# Fitting a minibinder around an antitoxin's arginine

An arginine stands out on one helix of the target, an addiction module antitoxin from Gammaproteobacteria. Its long side chain offers both a surface for packing and a charged tip, and the starting binder gathers aromatic rings around it. Nearby lie a hydrophobic patch and an acidic edge.

Target sequence: MNINFTDEFRQHVRRLGRRYRSIRGDLTSLLEQLEAGETPGDQIQGTGYTVYKARVKNSDARRGKTGGYRVIYYIQTESSVTLLAMYSKSDQADIGVEAVRRILGHHLERN

Starting minibinder, 63 residues: MSEEERRKKEERTRRALRLLDVLIKLFPGFADALRYVKKLYERYKDPELLEKALKRFKEEPNQ

This is the structural model for those sequences.
Amino acid sequence: MNINFTDEFRQHVRRLGRRYRSIRGDLTSLLEQLEAGETPGDQIQGTGYTVYKARVKNSDARRGKTGGYRVIYYIQTESSVTLLAMYSKSDQADIGVEAVRRILGHHLERN
Amino acid sequence: MSEEERRKKEERTRRALRLLDVLIKLFPGFADALRYVKKLYERYKDPELLEKALKRFKEEPNQ
């Protein structure tokens, strides 16, 4: 499974990495699953593409806090996925279908 | 070791090498270190080098 990511995704990871020092390990665990061909998370309907929202633990989160990271990715081809967005639930509410459609539309216009 | 076990180990190694390529692009501050790990694997063909390097990468704090 080939993993691609947008510049926006990289910027999200950089921003989160300034706050959460364990992000490399937490995100790398998801990348390992994707490389193995797994599609973790819940599918987001209504976008016109095969899009998943994966829950990724945040190892820096204190006990009792809700939420970890959310990673939005889509199945671009039979053998490739593209990572679109990453955010912490403690920083914002869960992303909705319309926001996912906007992220996808922006990515597809540039590529 | 059975043929199936050998094939699975080889596939794990290929996935780890592809993962290193993704990590190099995603975390440019670690790119030189990760490229060096790839060179060491190509020279010595030791899958444990890959596993140890990935374990350290995942466990070390981000700066």
């Amino acid at each position: 499974m080939n993993i691609n990511f947008t510049d926006e995704f990289r910027q999200h990871v950089r921003r989160l990495g300034r706050r959460y020092r364990s992000i490399r390990g937490d995100l790398t665990s998801l990348l390992e699953q994707l490389e193995a061909g797994e599609t973790p998370g819940d599918q987001i309907q209504g976008t016109g593409y095969t899009v998943y929202k994966a829950r990724v633990k945040n190892s820096d989160a204190r006990r009792g806090k809700t939420g970890g990271y959310r990673v939005i990715y889509y199945i671009q081809t039979e053998s490739s996925v593209t990572l679109l967005a990453m955010y912490s639930k403690s920083d914002q509410a869960d992303i909705g279908v319309e926001a996912v459609r906007r992220i996808l539309g922006h990515h597809l216009e540039r590529n | 070791m059975s043929e199936e076990e050998r094939r699975k180990k080889e596939e794990r190694t290929r996935r780890a090498l592809r993962l290193l390529d993704v990590l190099i692009k995603l975390f440019p501050g670690f790119a030189d270190a990760l490229r060096y790990v790839k060179k060491l694997y190509e020279r010595y063909k030791d899958p444990e080098l890959l596993e140890k390097a990935l374990k350290r990468f995942k466990e070390e704090p981000n700066q």

Every structure and binding effect described here is computed, not measured. Each mutant is built on the best design so far, the incumbent, and compared with it. All swaps are in the binder.

## The hydrophobic patch

The first mutant combines Leu26 to Val, Lys58 to His and Pro61 to Arg, and predicted affinity decreases sharply. In the incumbent, Leu26 on helix 1 sits against target Phe5, Phe9, Val13 and Leu27, while Lys58 on helix 3 pairs with target Glu32. Pro61 in the tail only grazes the target. The mutant cannot be placed reliably, so lost reach and charge are only plausible explanations.

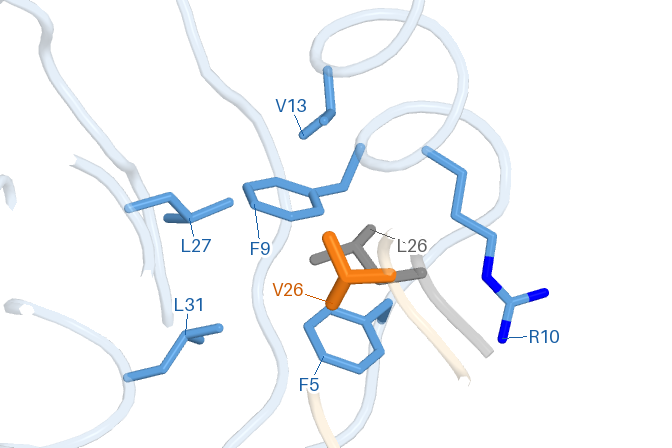
Leu26 to Val among target Phe5, Phe9, Val13 and Leu27, with the old side chain gray, the new one orange and target residues blue. Dashes in these pictures mark polar contacts in a single prediction; the discussion ignores those that don't recur across predictions.

Leu26 to Ile with Phe57 to Asn is expected to reduce affinity. Ile26 keeps most of the patch but misses target Phe9. On helix 3, Asn57 still lies against target Arg24 and hydrogen bonds to it and to Thr28. Those polar contacts may not repay the loss of a ring, though either swap could be responsible.

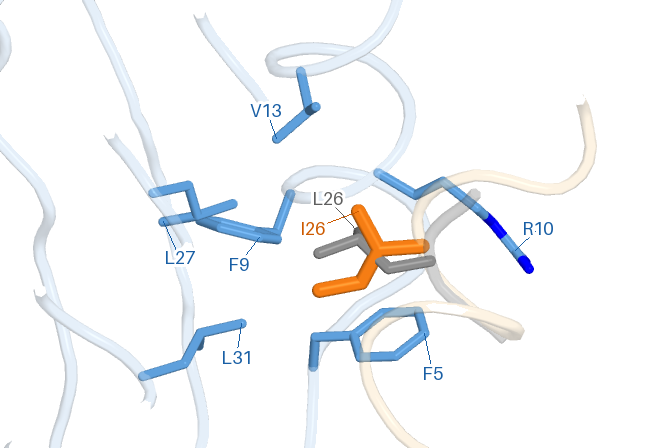
Leu26 to Ile beside target Phe5, Phe9, Val13 and Leu27.

Arg15 to Asn with Leu26 to Lys is predicted to be strongly deleterious. The incumbent's Arg15, on helix 1, rests on target Ala36, but no dependable complex emerges for the mutant. A likely difficulty is lysine's charge, which is costly to bury among the nonpolar side chains that surround Leu26. The starting design remains the incumbent.

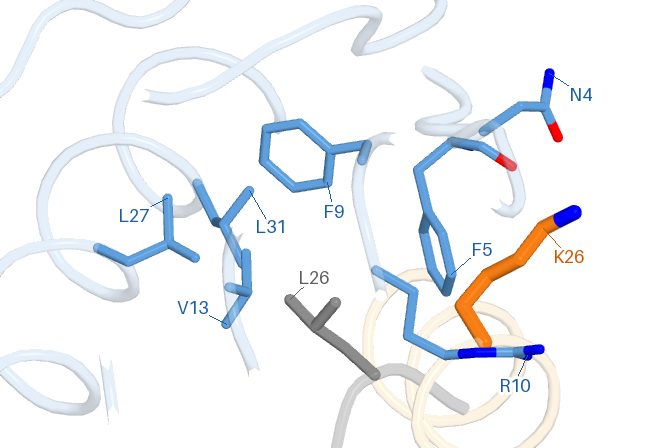
Leu26 to Lys, with the mutant laid onto the earlier pose, near target Phe5, Phe9, Val13 and Leu27.

With Lys25 to Gly, Leu26 to Ile and Phe30 to Asp, predicted binding is improved. Gly25 gives up most of the lysine's contact with target Phe5, while Ile26 covers the same residues as leucine. On helix 2, Asp30 replaces packing against target Arg24 with a salt bridge, although binder Phe57 and Glu60 lose their backbone hydrogen bonds to that arginine. The charge pair may help, but no swap is isolated. All three carry forward.

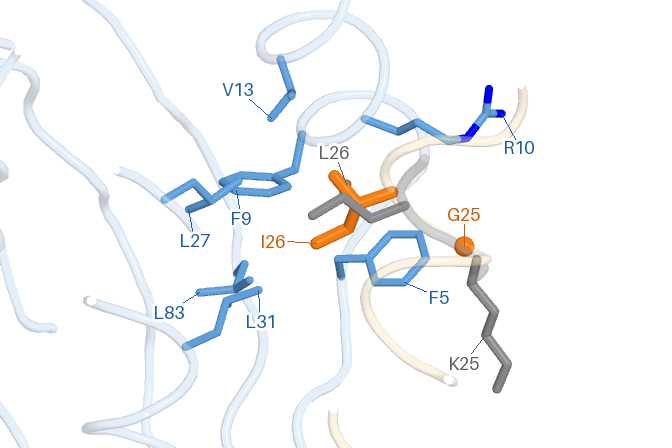
Leu26 to Ile and Lys25 to Gly, with target Phe5, Phe9, Arg10 and Val13.

## The rim and the central loop

Glu11 to Arg with Leu54 to Ile is expected to enhance affinity, and this mutant becomes the incumbent. Direct contacts do not explain why: position 11 on helix 1 has no lasting partner on the target, and Ile54 on helix 3 merely brushes target Thr28 and Glu32. Elsewhere, binder Arg15, Leu19 and Val22 gain packing against target Glu35, Glu32 and Leu31 respectively, suggesting that helix 1 settles more snugly.

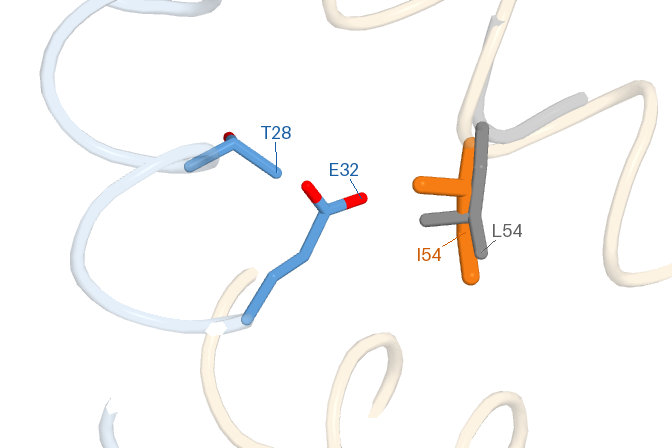
Leu54 to Ile near target Thr28 and Glu32.

After Phe27 to Asn and Pro61 to Phe, predicted binding is greatly reduced. Phe27, in the loop after helix 1, spans target Val13, Arg24 and Leu27, linking the patch to the arginine. A small amide probably cannot fill that space. However, the mutant's placement is uncertain, and the bulkier tail residue may contribute.

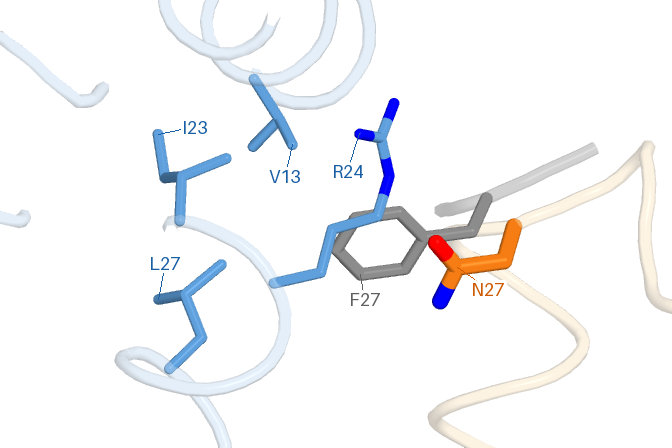
Phe27 to Asn among target Val13, Ile23, Arg24 and Leu27.

Val22 to Asn, Gly25 to Arg and Gln63 to Ala together are predicted to be deleterious. On helix 1, Val22 touches target Ile3 and Leu31, whereas Asn22 meets Phe5 and hydrogen bonds to Glu35. Arg25 reaches the backbone of target Ile3, while the terminal Ala63 loses a backbone hydrogen bond to target Arg21. Binder Ile26 also slips off target Phe9, so the new polar bonds may come at the expense of fit.

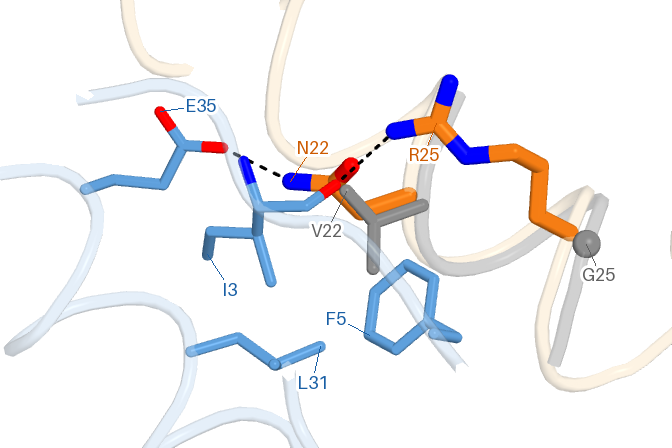
Val22 to Asn and Gly25 to Arg, with target Ile3, Phe5, Leu31 and Glu35.

## The charged flanks

For Arg15 to His, Phe57 to Gln and Asn62 to Gln, predicted affinity decreases steeply. His15 loses the salt bridge to target Glu35, while Gln57 stays in contact with target Arg24. In the tail, Asn62 hydrogen bonds to target Gly17, Arg21 and Arg24, but Gln62 hardly reaches Arg21. One extra methylene may be enough to upset that closely spaced network.

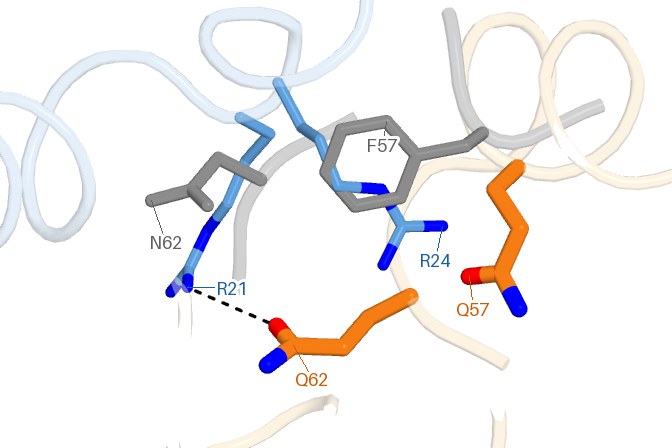
Asn62 to Gln and Phe57 to Gln near target Arg21 and Arg24, with the old binder laid onto the new pose.

Arg15 to Lys, Asp30 to Pro and Glu60 to Met are expected to reduce affinity substantially. Lys15 still touches target Glu35 but forms no salt bridge, despite keeping its charge. Pro30 and the tail's Met60 both give up salt bridges to target Arg24, and the binder shifts position. Losing charge pairs on both flanks is a reasonable explanation.

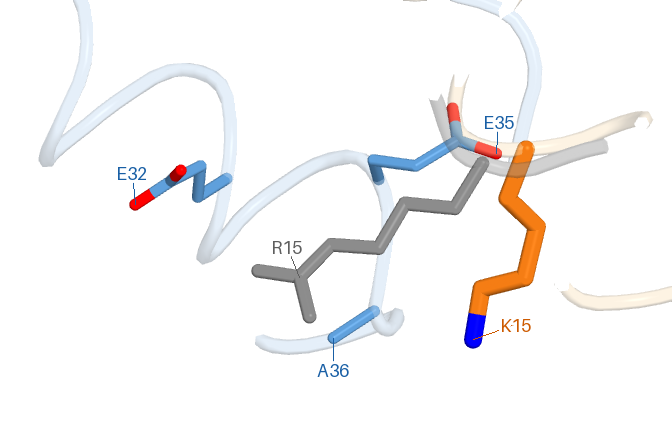
Arg15 to Lys beside target Glu32, Glu35 and Ala36.

With Gly25 to Asp, Phe27 to Tyr and Lys58 to Gln, predicted binding is much reduced. Asp25 gains a salt bridge to target Arg10. Gln58 still rests on target Gly25 and Thr28, but as a neutral residue it forfeits the bridge to Glu32. Binder Tyr27 and Ile26 both lose target Leu27. The new charge pair apparently cannot offset these losses.

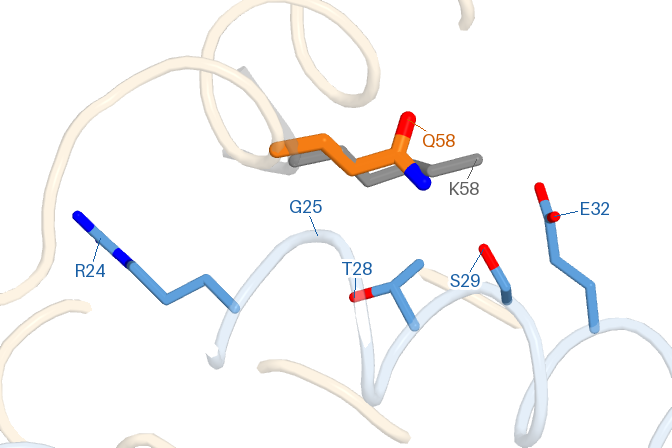
Lys58 to Gln with target Gly25, Thr28 and Glu32.

## Around the target's first strand

Val22 to Tyr with Ile26 to Glu is predicted to be highly deleterious. Tyr22 adds hydrogen bonds to target Glu35 and to the backbone of Met1 and Ile3. Glu26 pairs with target Arg10 and keeps Phe5, but leaves Phe9, Val13, Leu27 and Leu31. Uncovering the hydrophobic patch probably costs more than the polar contacts return.

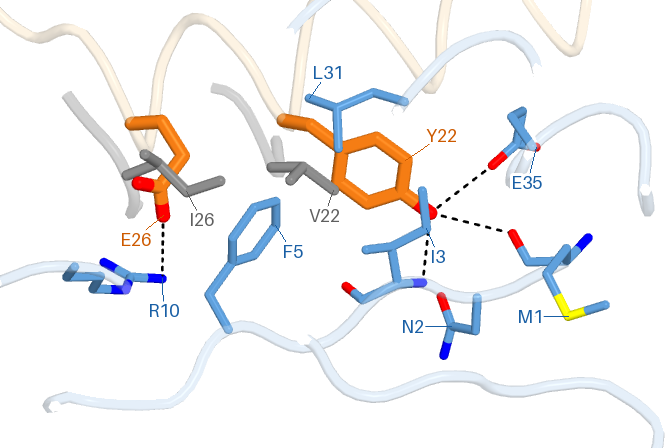
Ile26 to Glu and Val22 to Tyr, with target Met1, Ile3, Phe5, Arg10 and Glu35.

When Val22 to Ala is paired with Asp30 to Tyr, predicted affinity increases. The smaller Ala22 keeps target Ile3 and releases Leu31, which binder Leu23 now contacts along with target Thr28. Tyr30 exchanges the salt bridge to target Arg24 for packing plus a hydrogen bond. It may unite the advantages of the earlier ring and the polar aspartate, though its effect cannot be separated from alanine's. Both swaps join the incumbent.

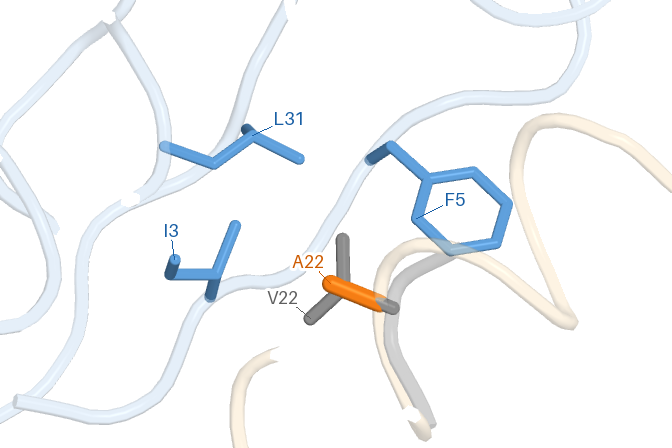
Val22 to Ala beside target Ile3, Phe5 and Leu31.

## The tail and the contacting helices

Arg15 to Glu with Asn62 to Ser is expected to reduce affinity greatly. Glu15 puts a negative charge against target Glu35 in place of a salt bridge. Ser62 keeps none of the asparagine's steady contacts, and binder Glu60 and Pro61 lose their bonds to target Arg24. Repulsion at one end and a loosened tail at the other could both matter.

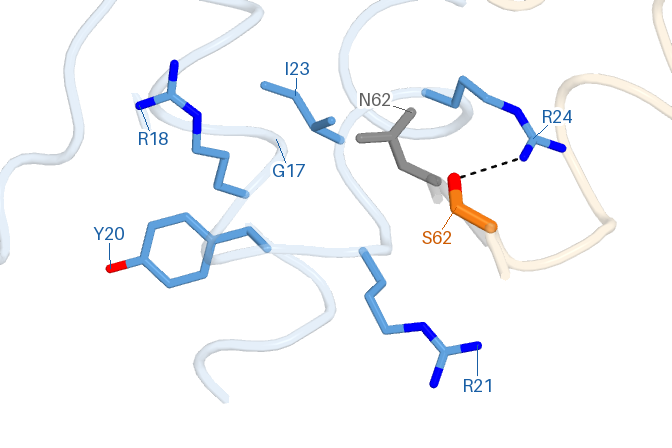
Asn62 to Ser near target Gly17, Arg21, Ile23 and Arg24.

Combining Ala22 to Phe, Ile26 to Val and Pro61 to Ala brings a large decrease in predicted affinity. Phe22 spreads across target Ile3, Asn4, Phe5, Leu31 and Leu83, but the shorter Val26 loses Phe9 and Leu31. Ala61 touches target Ser22 and Arg24 without proline's backbone hydrogen bond. Extra bulk beside the strand seems a poor substitute for filling the patch.

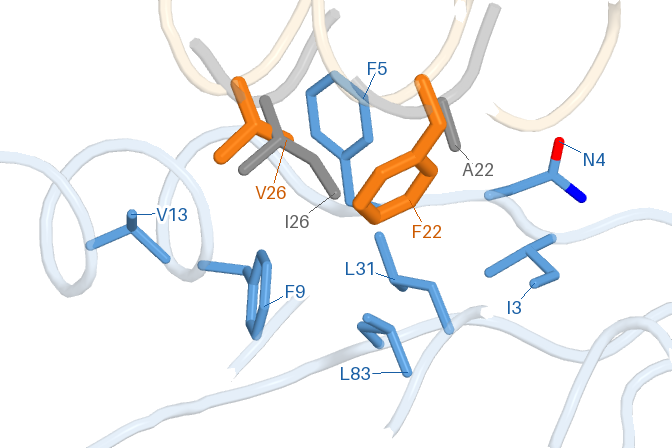
Ile26 to Val and Ala22 to Phe, with target Ile3, Phe5, Phe9, Val13 and Leu31.

Arg56 to Tyr and Lys58 to Thr, both on helix 3, leave predicted binding markedly reduced. Arg56 only skims target Arg24, and Tyr56 finds no stable partner. Thr58 gains a backbone hydrogen bond with target Gly25 but has neither the length nor the charge to pair with Glu32. That loss echoes the glutamine mutant and is a likely contributor.

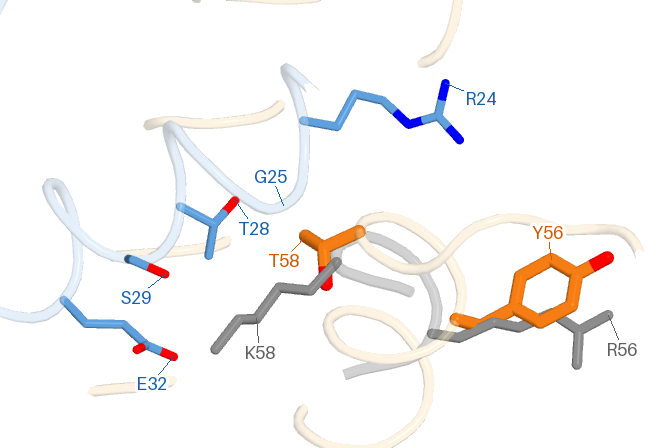
Lys58 to Thr and Arg56 to Tyr near target Arg24, Gly25, Thr28 and Glu32.

Pro61 to His with Asn62 to Tyr is predicted to be severely deleterious. His61 loses the backbone hydrogen bond to target Arg24, and Tyr62 makes only glancing contact with target Arg21 and Arg24. Proline's rigidity and asparagine's compact amide may be what seats the tail.

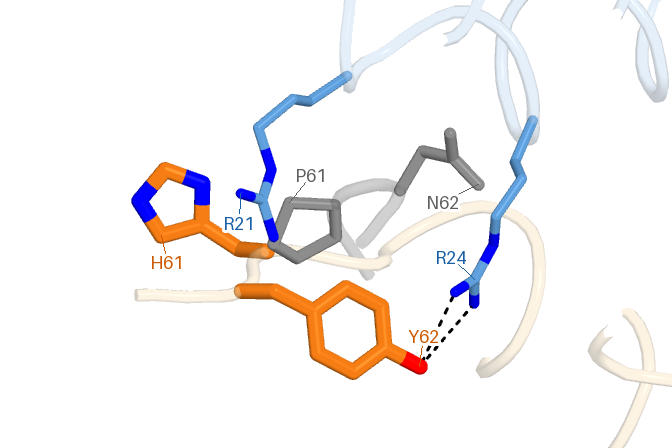
Asn62 to Tyr and Pro61 to His near target Arg21 and Arg24, with the old binder laid onto the new pose.

## The whole interface

The best design carries Glu11 to Arg, Val22 to Ala, Lys25 to Gly, Leu26 to Ile, Phe30 to Tyr and Leu54 to Ile. Its modelled interface is confident, and predicted binding is greatly improved over the start.

Final sequence: MSEEERRKKERRTRRALRLLDALIGIFPGYADALRYVKKLYERYKDPELLEKAIKRFKEEPNQ

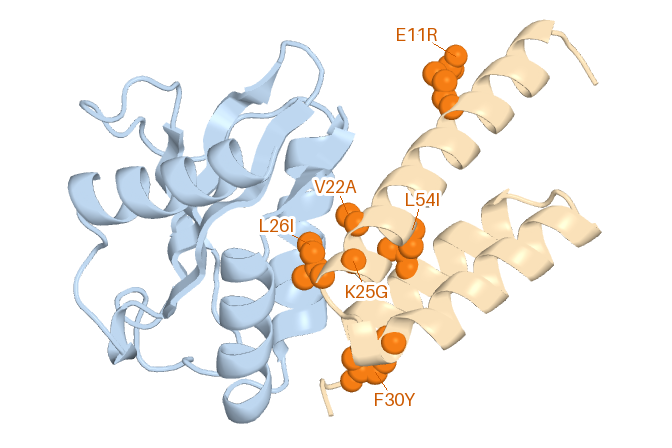
The final complex, with the target pale blue, the binder pale orange and side chains that differ from the start as orange spheres.

Because swaps always come in groups, preferences at single positions are inferences. The predictions favor a nonpolar center, with Ile or Leu at binder position 26 and Phe at 27 covering the patch around target Phe5, Phe9 and Val13. Beside it, they favor small residues, Ala22 and Gly25.

Around target Arg24, the favored binder supplies rings from Tyr30 and Phe57 and a negative charge from Glu60. Pro61 and Asn62 then hold the tail near target Arg21. At the acidic edge, the predictions favor long, positive side chains: binder Arg15 and Arg18 for target Glu35, and binder Lys58 for target Glu32.

They argue against charge or a shorter side chain at binder position 26, polar replacements at 27 or 57, bulky rings at 22, and replacing Arg15, Lys58, Pro61 or Asn62. Added contacts at the rim are not expected to make up for leaving the hydrophobic center uncovered.